# A minibinder for a polymerase beta nucleotidyltransferase domain

This site asks a binder to cover exposed hydrophobic side chains while accommodating the charged and polar groups scattered among them. It is a mostly helical surface on a polymerase beta nucleotidyltransferase domain-containing protein from Actinomycetota.

Target sequence: MTREELSTIADVPGMRLLVLHGSRARGDTGRHSDWDFAYLADPGTDIAVVLTELSVAVGTDAVDLVDLAGASALLRFRAARDGVVLFENRAGAFRDFQLDAVHFWCDAGPVIRAAQADVLAAL

Starting minibinder, 94 residues: MKVIELLKPSKDPKEAEKRLKEILKSGIIQKILIEKGYTLTRVDKNGNRSPLKPGDSLEDVDRVLIYDKDDNPVGFLLIDYDNYTITLAFAEDD

Computed backbone of the complex, before any changes:
């Protein structure tokens, strides 16, 4: 299967974003075979059809399809970091999600990593 | 703070774009991160990953993945070419 095939599967009314995340998105070898997909979609989008067709396309029932709108802050951060875009309803949908996820992850505490401080000072 | 903006949104888009290009070409961000002991992987706009060396340009880079000494993913550098911002974000994976 190809990214184009997966993108076509995701292109249903109401779908805004489909990303692959988790170990397969990172290219980790020797891990378990689960396919971790994540999405943003309008209410009423037929997610069950998308899940079924993704399972057929990748050849296994070990497929997870998670709603990013209700996902934890950590899951959203990881999807923004590792995500491989399979479908966007408009240019920039993934980037908007990434910025949102990073800003939501933001901790206003006083501690800055030394690396962050050094980079900031050099600019 | 887990997230810091290295280049904040600007009221002057032409100056912001110029500053972004200067920073990305300079290699300074990756040089400092590598000196701090991190390993960096570039991700291009097609999702292709490759190692990032000190001084490599970040032009056309979608984001930079940051790994610690134990090869754990610990953060990323997010480059926004539409608003001309750079964000350096870290997580502690549990």

All structures and binding effects here come from computation, not experiment. Each candidate is built from the best design so far, the incumbent, and compared with it. Replacements are always in the binder.

## The target's terminal helix and the binder's sheet

The first candidate, with tryptophan in place of Leu6 and glutamine in place of Gly75, is a far poorer predicted binder. Leu6 rests against the target's Val119, Leu120 and Leu123, while Gly75 grazes its Arg81. Both replacements add bulk, but the candidate has no reliable pose and neither can be blamed alone.

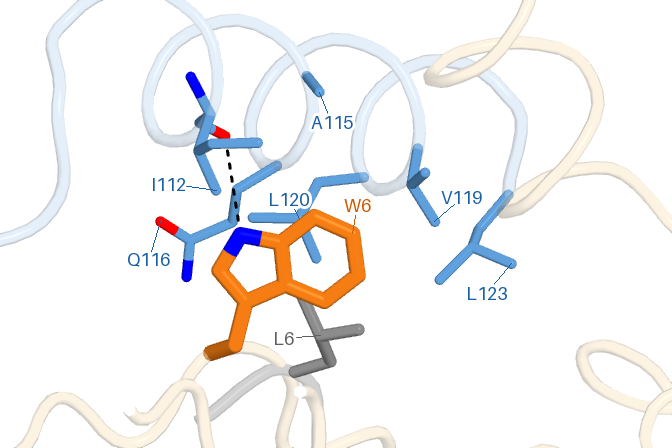
Tryptophan (orange) in place of Leu6 (gray), with target residues including Val119, Leu120 and Leu123 in blue. Each close-up shows one of several predicted models, with close polar atoms joined by dashes; a bond that most other predictions lack is treated as absent in the text.

With valine in place of Leu78, computed binding goes down. Leucine reaches from its strand to the target's Gln98 and Leu99, whereas valine reaches only Leu99. The shorter side chain probably leaves this patch less well covered.

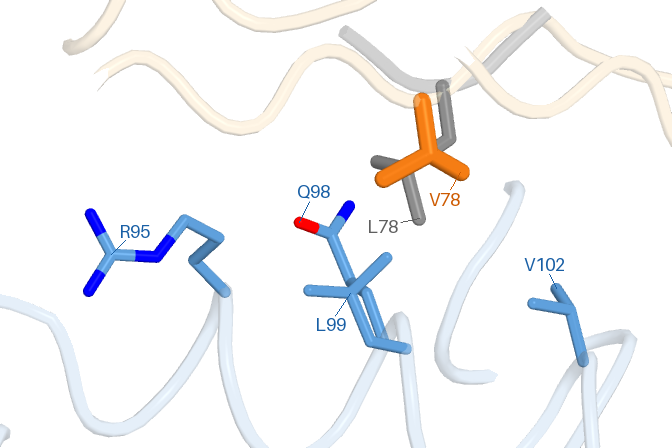
Valine in place of Leu78, near target Arg95, Gln98, Leu99 and Val102.

Alanine in place of Lys2, together with tyrosine in place of Phe90, makes the modelled interaction much weaker. In the incumbent, Lys2 lies against target Trp105 and Asp107, and Phe90 against target Arg113 and Gln116. No dependable pose emerges, so the cost could come from shortening the lysine, adding a hydroxyl to the ring, or both.

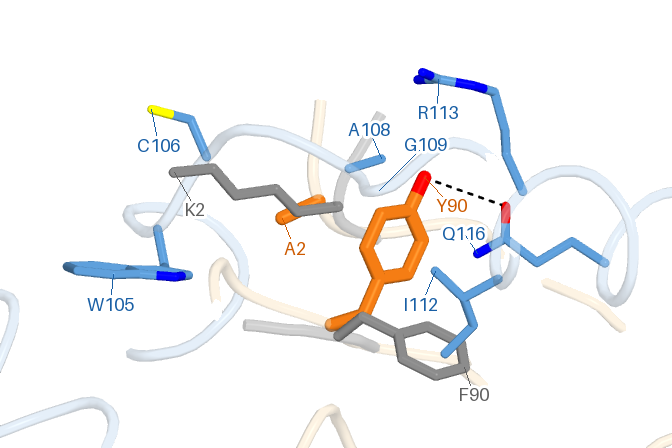
Alanine in place of Lys2 and tyrosine in place of Phe90, with target Trp105, Arg113 and Gln116.

## An outer loop and the patch around target Val119

Arginine in place of Lys45 gives a better predicted binder, which becomes the incumbent. This loop position keeps its positive charge, and neither side chain touches the target consistently, so the contacts do not explain the gain.

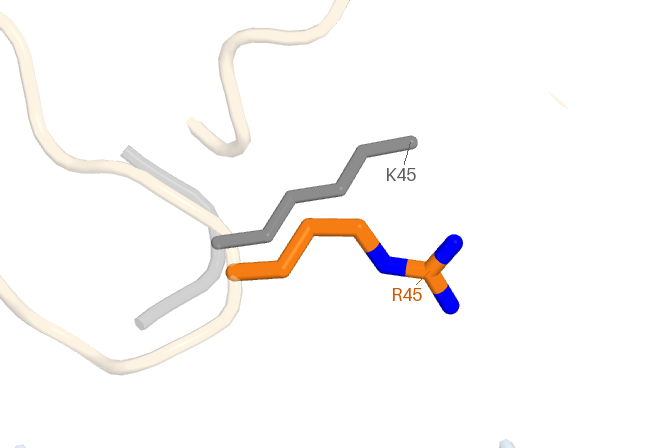
Arginine in place of Lys45, with no target residue near enough to draw.

Computed binding drops sharply with asparagine in place of Leu88. This strand leucine touches target Gln116 and Val119, and its backbone hydrogen-bonds to Gln116. The candidate cannot be placed with confidence; plausibly, a polar amide is a poor substitute for leucine's hydrophobic packing.

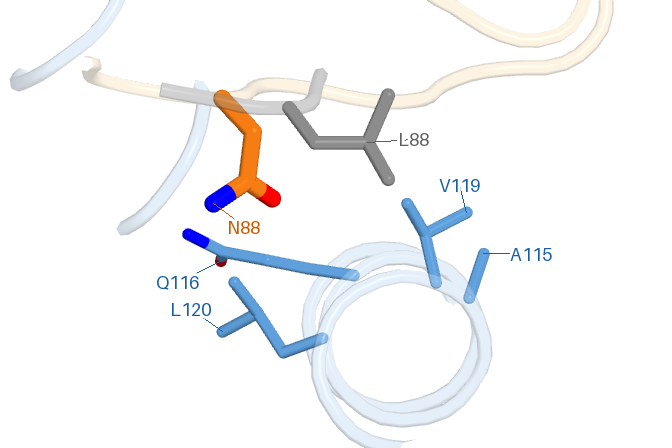
Asparagine in place of Leu88, beside target Gln116 and Val119.

Histidine in place of Leu6 leaves the modelled interaction about the same, and leucine stays. The ring keeps contact with target Leu123 but gives up Val119 and Leu120. Other contacts shift too, including a new hydrogen bond from binder Tyr38 to target Arg113, which may offset the loss.

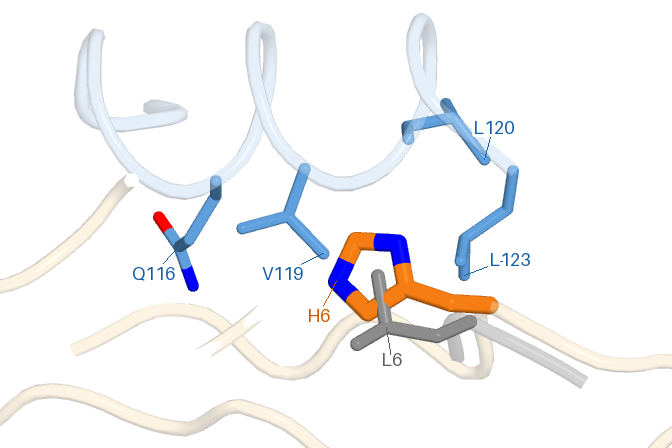
Histidine in place of Leu6, with target Val119, Leu120 and Leu123.

## Around target Phe77 and Arg81

The candidate with glutamate in place of Arg63 and aspartate in place of Glu92 is a much poorer predicted binder. Arg63 hydrogen-bonds to the backbone of target Arg81 and Gly83, while Glu92 only brushes the target. Glutamate cannot donate such bonds, making it the likelier cause, though the replacements are not separated and the pose is uncertain.

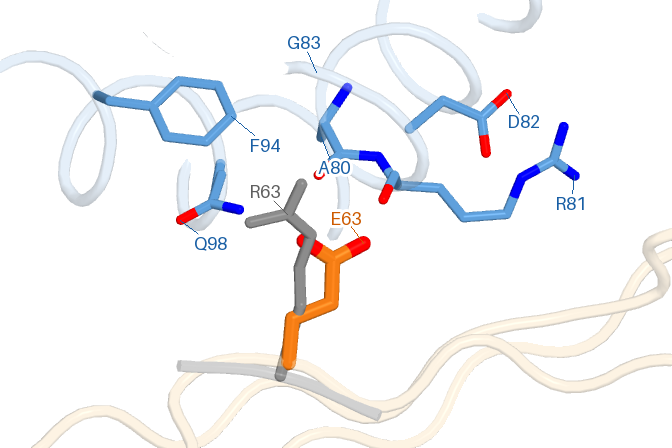
Glutamate in place of Arg63, overlaid on the earlier pose near target Arg81, Asp82 and Gly83.

With tyrosine in place of Gly75, the modelled interaction gets far weaker. The strand glycine sits just within reach of target Phe77 and Arg81, and the candidate finds no convincing pose. There may be little room for a side chain here, which would also fit the earlier candidate carrying glutamine.

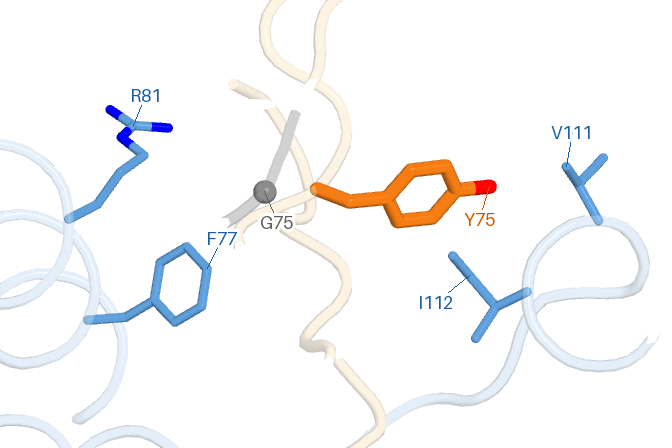
Tyrosine in place of Gly75, with target Phe77, Arg81, Val111 and Ile112.

Leucine in place of both Ala91 and Glu92 sends computed binding far down. Leu91 adds target Leu74 to alanine's contact with Phe77, but loses a backbone hydrogen bond to target Arg113. Leu92 lies against target Asp107, an unpromising partner for a hydrocarbon. The added packing apparently fails to compensate, though either replacement could be responsible.

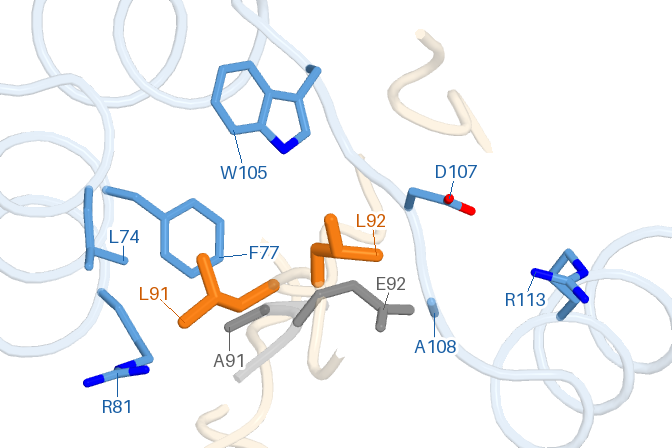
Leucines in place of Ala91 and Glu92, near target Leu74, Phe77, Asp107 and Arg113.

Histidine in place of Lys2 and leucine in place of Phe76 make a poorer predicted binder. Position 2 trades target Trp105 for Val111. The Phe76 ring spans target Phe77, Ala80, Arg81 and Val102, whereas leucine keeps only Phe77 and Arg81. An underfilled pocket is a reasonable explanation, but the histidine may contribute.

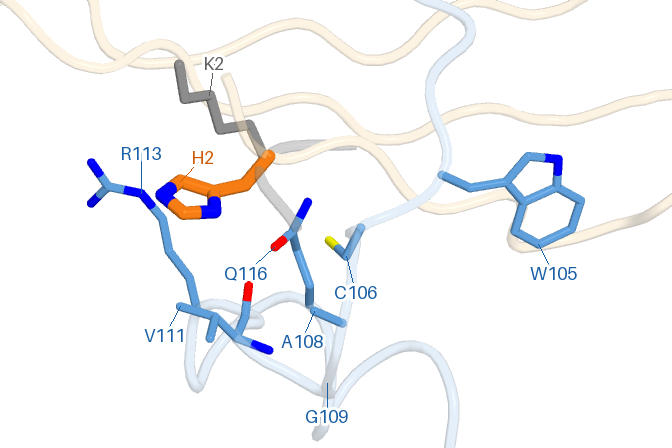
Histidine in place of Lys2, with target Trp105, Val111 and Gln116.

The modelled interaction gets much weaker with lysine in place of Ala89. Alanine sits on a strand against target Phe77, where a long, charged side chain probably cannot be accommodated. No trustworthy pose is available to confirm this.

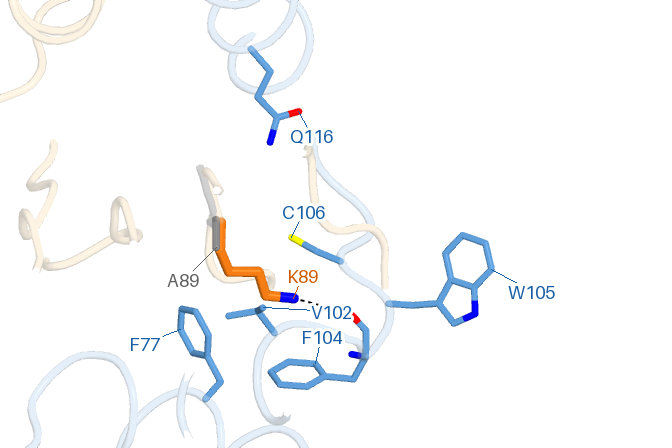
Lysine in place of Ala89, near target Phe77, Val102 and Trp105.

With serine in place of Ile79 and glutamate in place of Ala91, computed binding goes up, and both join Arg45 in the incumbent. Like the earlier leucine, Glu91 touches target Leu74 and Phe77, but it also forms salt bridges with target Arg78 and Arg81. Its carbon stem and charged tip seem well matched to a hydrophobic patch edged with arginines. Ser79 makes a backbone hydrogen bond to target Arg95, and binder Arg45 now meets target Val85.

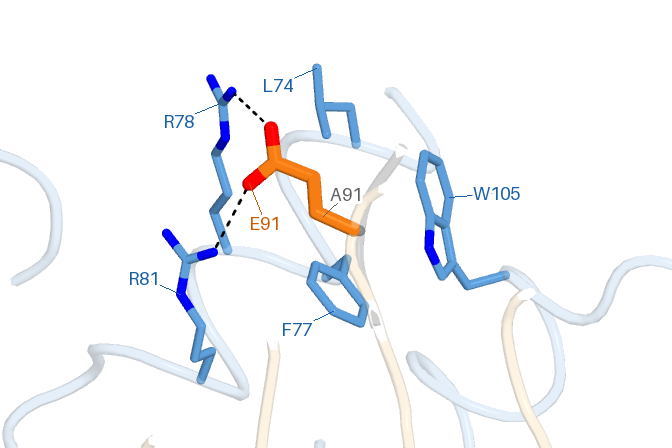
Glutamate in place of Ala91, with target Leu74, Phe77, Arg78 and Arg81.

Restoring lysine in place of Arg45 and isoleucine in place of Ser79 leaves computed binding essentially level, so the incumbent keeps Arg45 and Ser79. Lysine loses arginine's contact with target Val85 and its salt bridge to target Glu88, while isoleucine makes the same backbone bond as serine. Since this candidate differs from the start only at Glu91, the glutamate appears to account for most of the preceding gain.

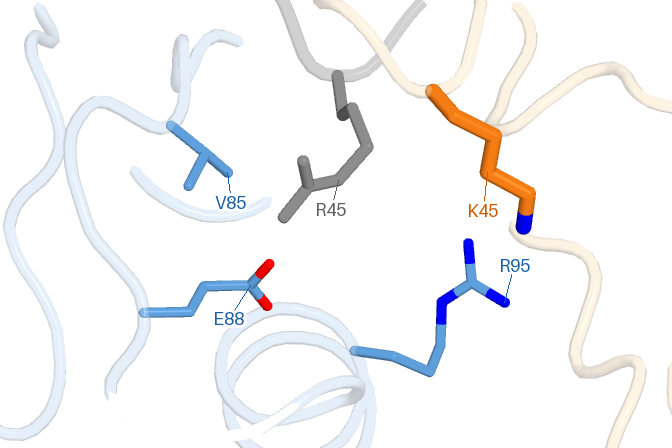
Lysine in place of Arg45, near target Val85, Glu88 and Arg95.

## Around target Trp105 and Arg113

Isoleucine in place of Met1 yields a far poorer predicted binder. Methionine touches target Ile112 and pairs backbone to backbone with target Val111. Isoleucine instead meets target Phe77 and Trp105 in a shifted pose, and binder Lys2 and Val3 lose contact with that tryptophan. Branching close to the backbone may disturb how the terminus lies.

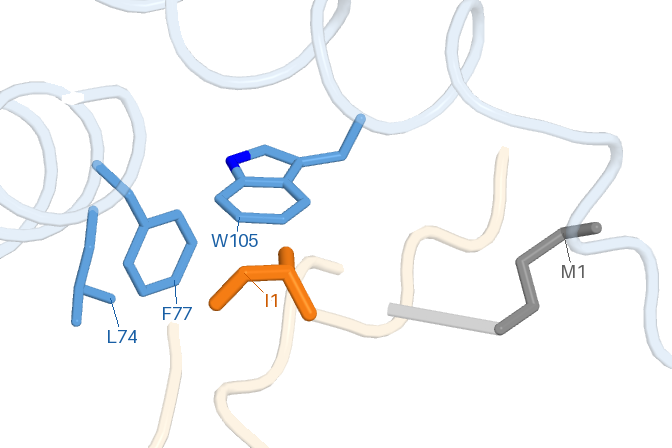
Isoleucine in place of Met1 near target Leu74, Phe77 and Trp105, with the old binder overlaid on the new pose.

The modelled interaction gets weaker with leucine in place of Phe90. Leucine still touches target Arg113 and Gln116, but the backbone hydrogen bond to target Trp105 disappears. The flat ring may help hold this strand in position.

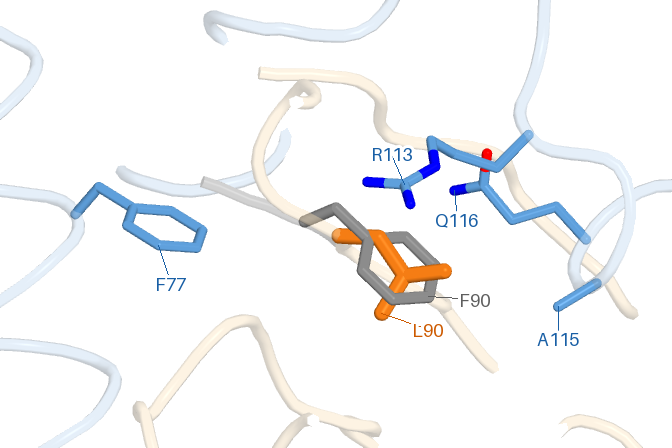
Leucine in place of Phe90, beside target Arg113 and Gln116.

## The rims of the interface

Leucine in place of Pro73 makes little difference to computed binding, and proline is retained. Either residue rests against target Arg81, suggesting that this loop contact does not depend on proline's rigid ring.

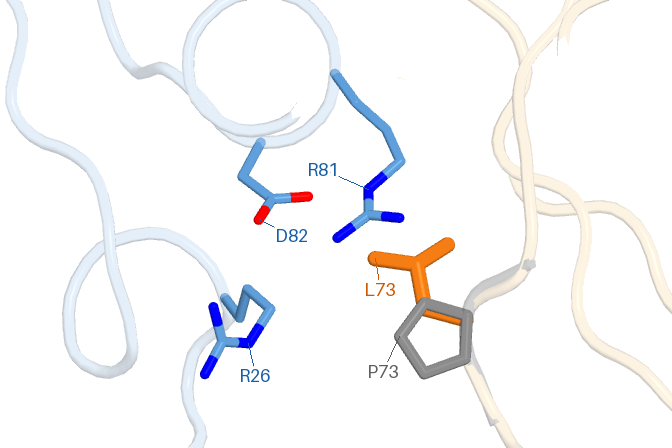
Leucine in place of Pro73, with target Arg26, Arg81 and Asp82.

With valine in place of Lys36, computed binding falls steeply. Lysine extends from a binder helix along target Ala114 and Ala115 to form a salt bridge with Asp118. Valine makes no lasting contact, presumably because it has neither the reach nor the charge.

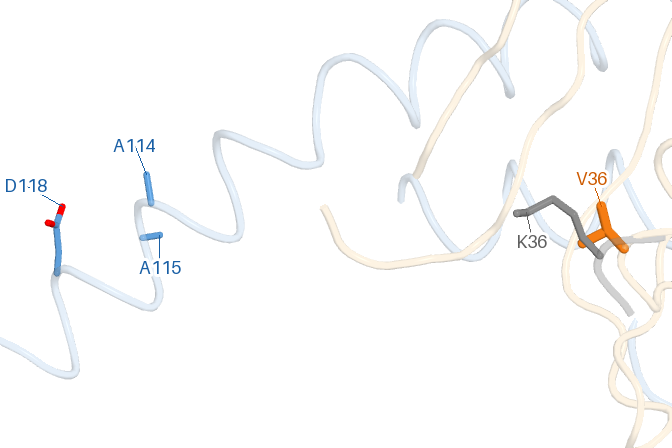
Valine in place of Lys36, with target Ala114, Ala115 and Asp118.

## The binder's N-terminal loop

A candidate with valine in place of Lys2 and tryptophan in place of Leu6 is a poorer predicted binder. Position 2 leaves target Trp105 and Asp107 for Ile112. Tryptophan, despite its size, keeps only target Leu120 among leucine's partners. Either change in packing could explain the decline.

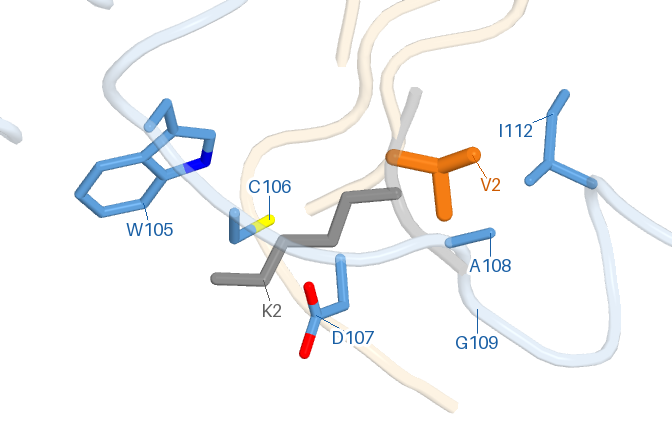
Valine in place of Lys2, near target Trp105, Asp107 and Ile112.

Asparagine in place of both Ile4 and Asp62 makes the modelled interaction stronger, and this candidate becomes the incumbent. Where Ile4 lies against target Ile112, Gln116 and Leu120, Asn4 touches target Cys106 and hydrogen-bonds to Gln116. On its strand, Asn62 keeps aspartate's hydrogen bond to target Gln98 and adds one from its backbone to target Arg95. Better polar pairing may explain the gain, but neither replacement is tested alone.

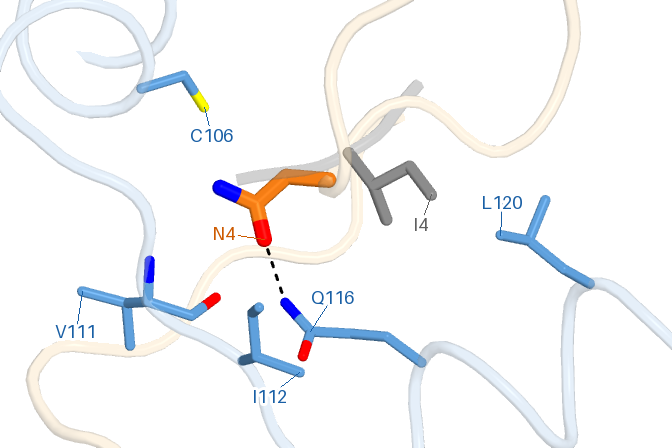
Asparagine in place of Ile4, with target Cys106, Ile112, Gln116 and Leu120.

## The whole interface

The best design overall carries Asn4, Arg45, Asn62, Ser79 and Glu91. It is a far better predicted binder than the start, and its interface is modelled with confidence.

Final sequence: MKVNELLKPSKDPKEAEKRLKEILKSGIIQKILIEKGYTLTRVDRNGNRSPLKPGDSLEDVNRVLIYDKDDNPVGFLLSDYDNYTITLAFEEDD

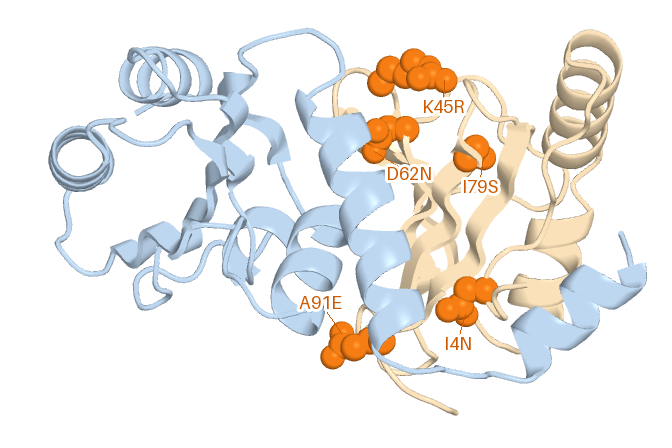
The final complex, with the target pale blue, the binder pale orange and side chains that differ from the start as orange spheres.

The predictions favor a binder sheet with closely fitted hydrophobic side chains: leucine at 78 and 88, phenylalanine at 90 and probably at 76. Near target Phe77, they favor keeping binder positions 75 and 89 small, as glycine and alanine.

Around that core, they favor long side chains that reach complementary polar partners. Binder Glu91 meets target Arg78 and Arg81, binder Lys36 meets target Asp118, and binder Arg63, on less direct evidence, secures the target's backbone. Asparagines at 4 and 62 are favored as a pair, and methionine is preferred to isoleucine at position 1. There is some latitude at 45, 73 and 79, and for histidine at 6.

The changes to avoid, by these predictions, are added bulk at 75 or 89, a polar residue at 88, smaller side chains at 78 or 90, and a short hydrophobic residue where Lys36 reaches its salt bridge.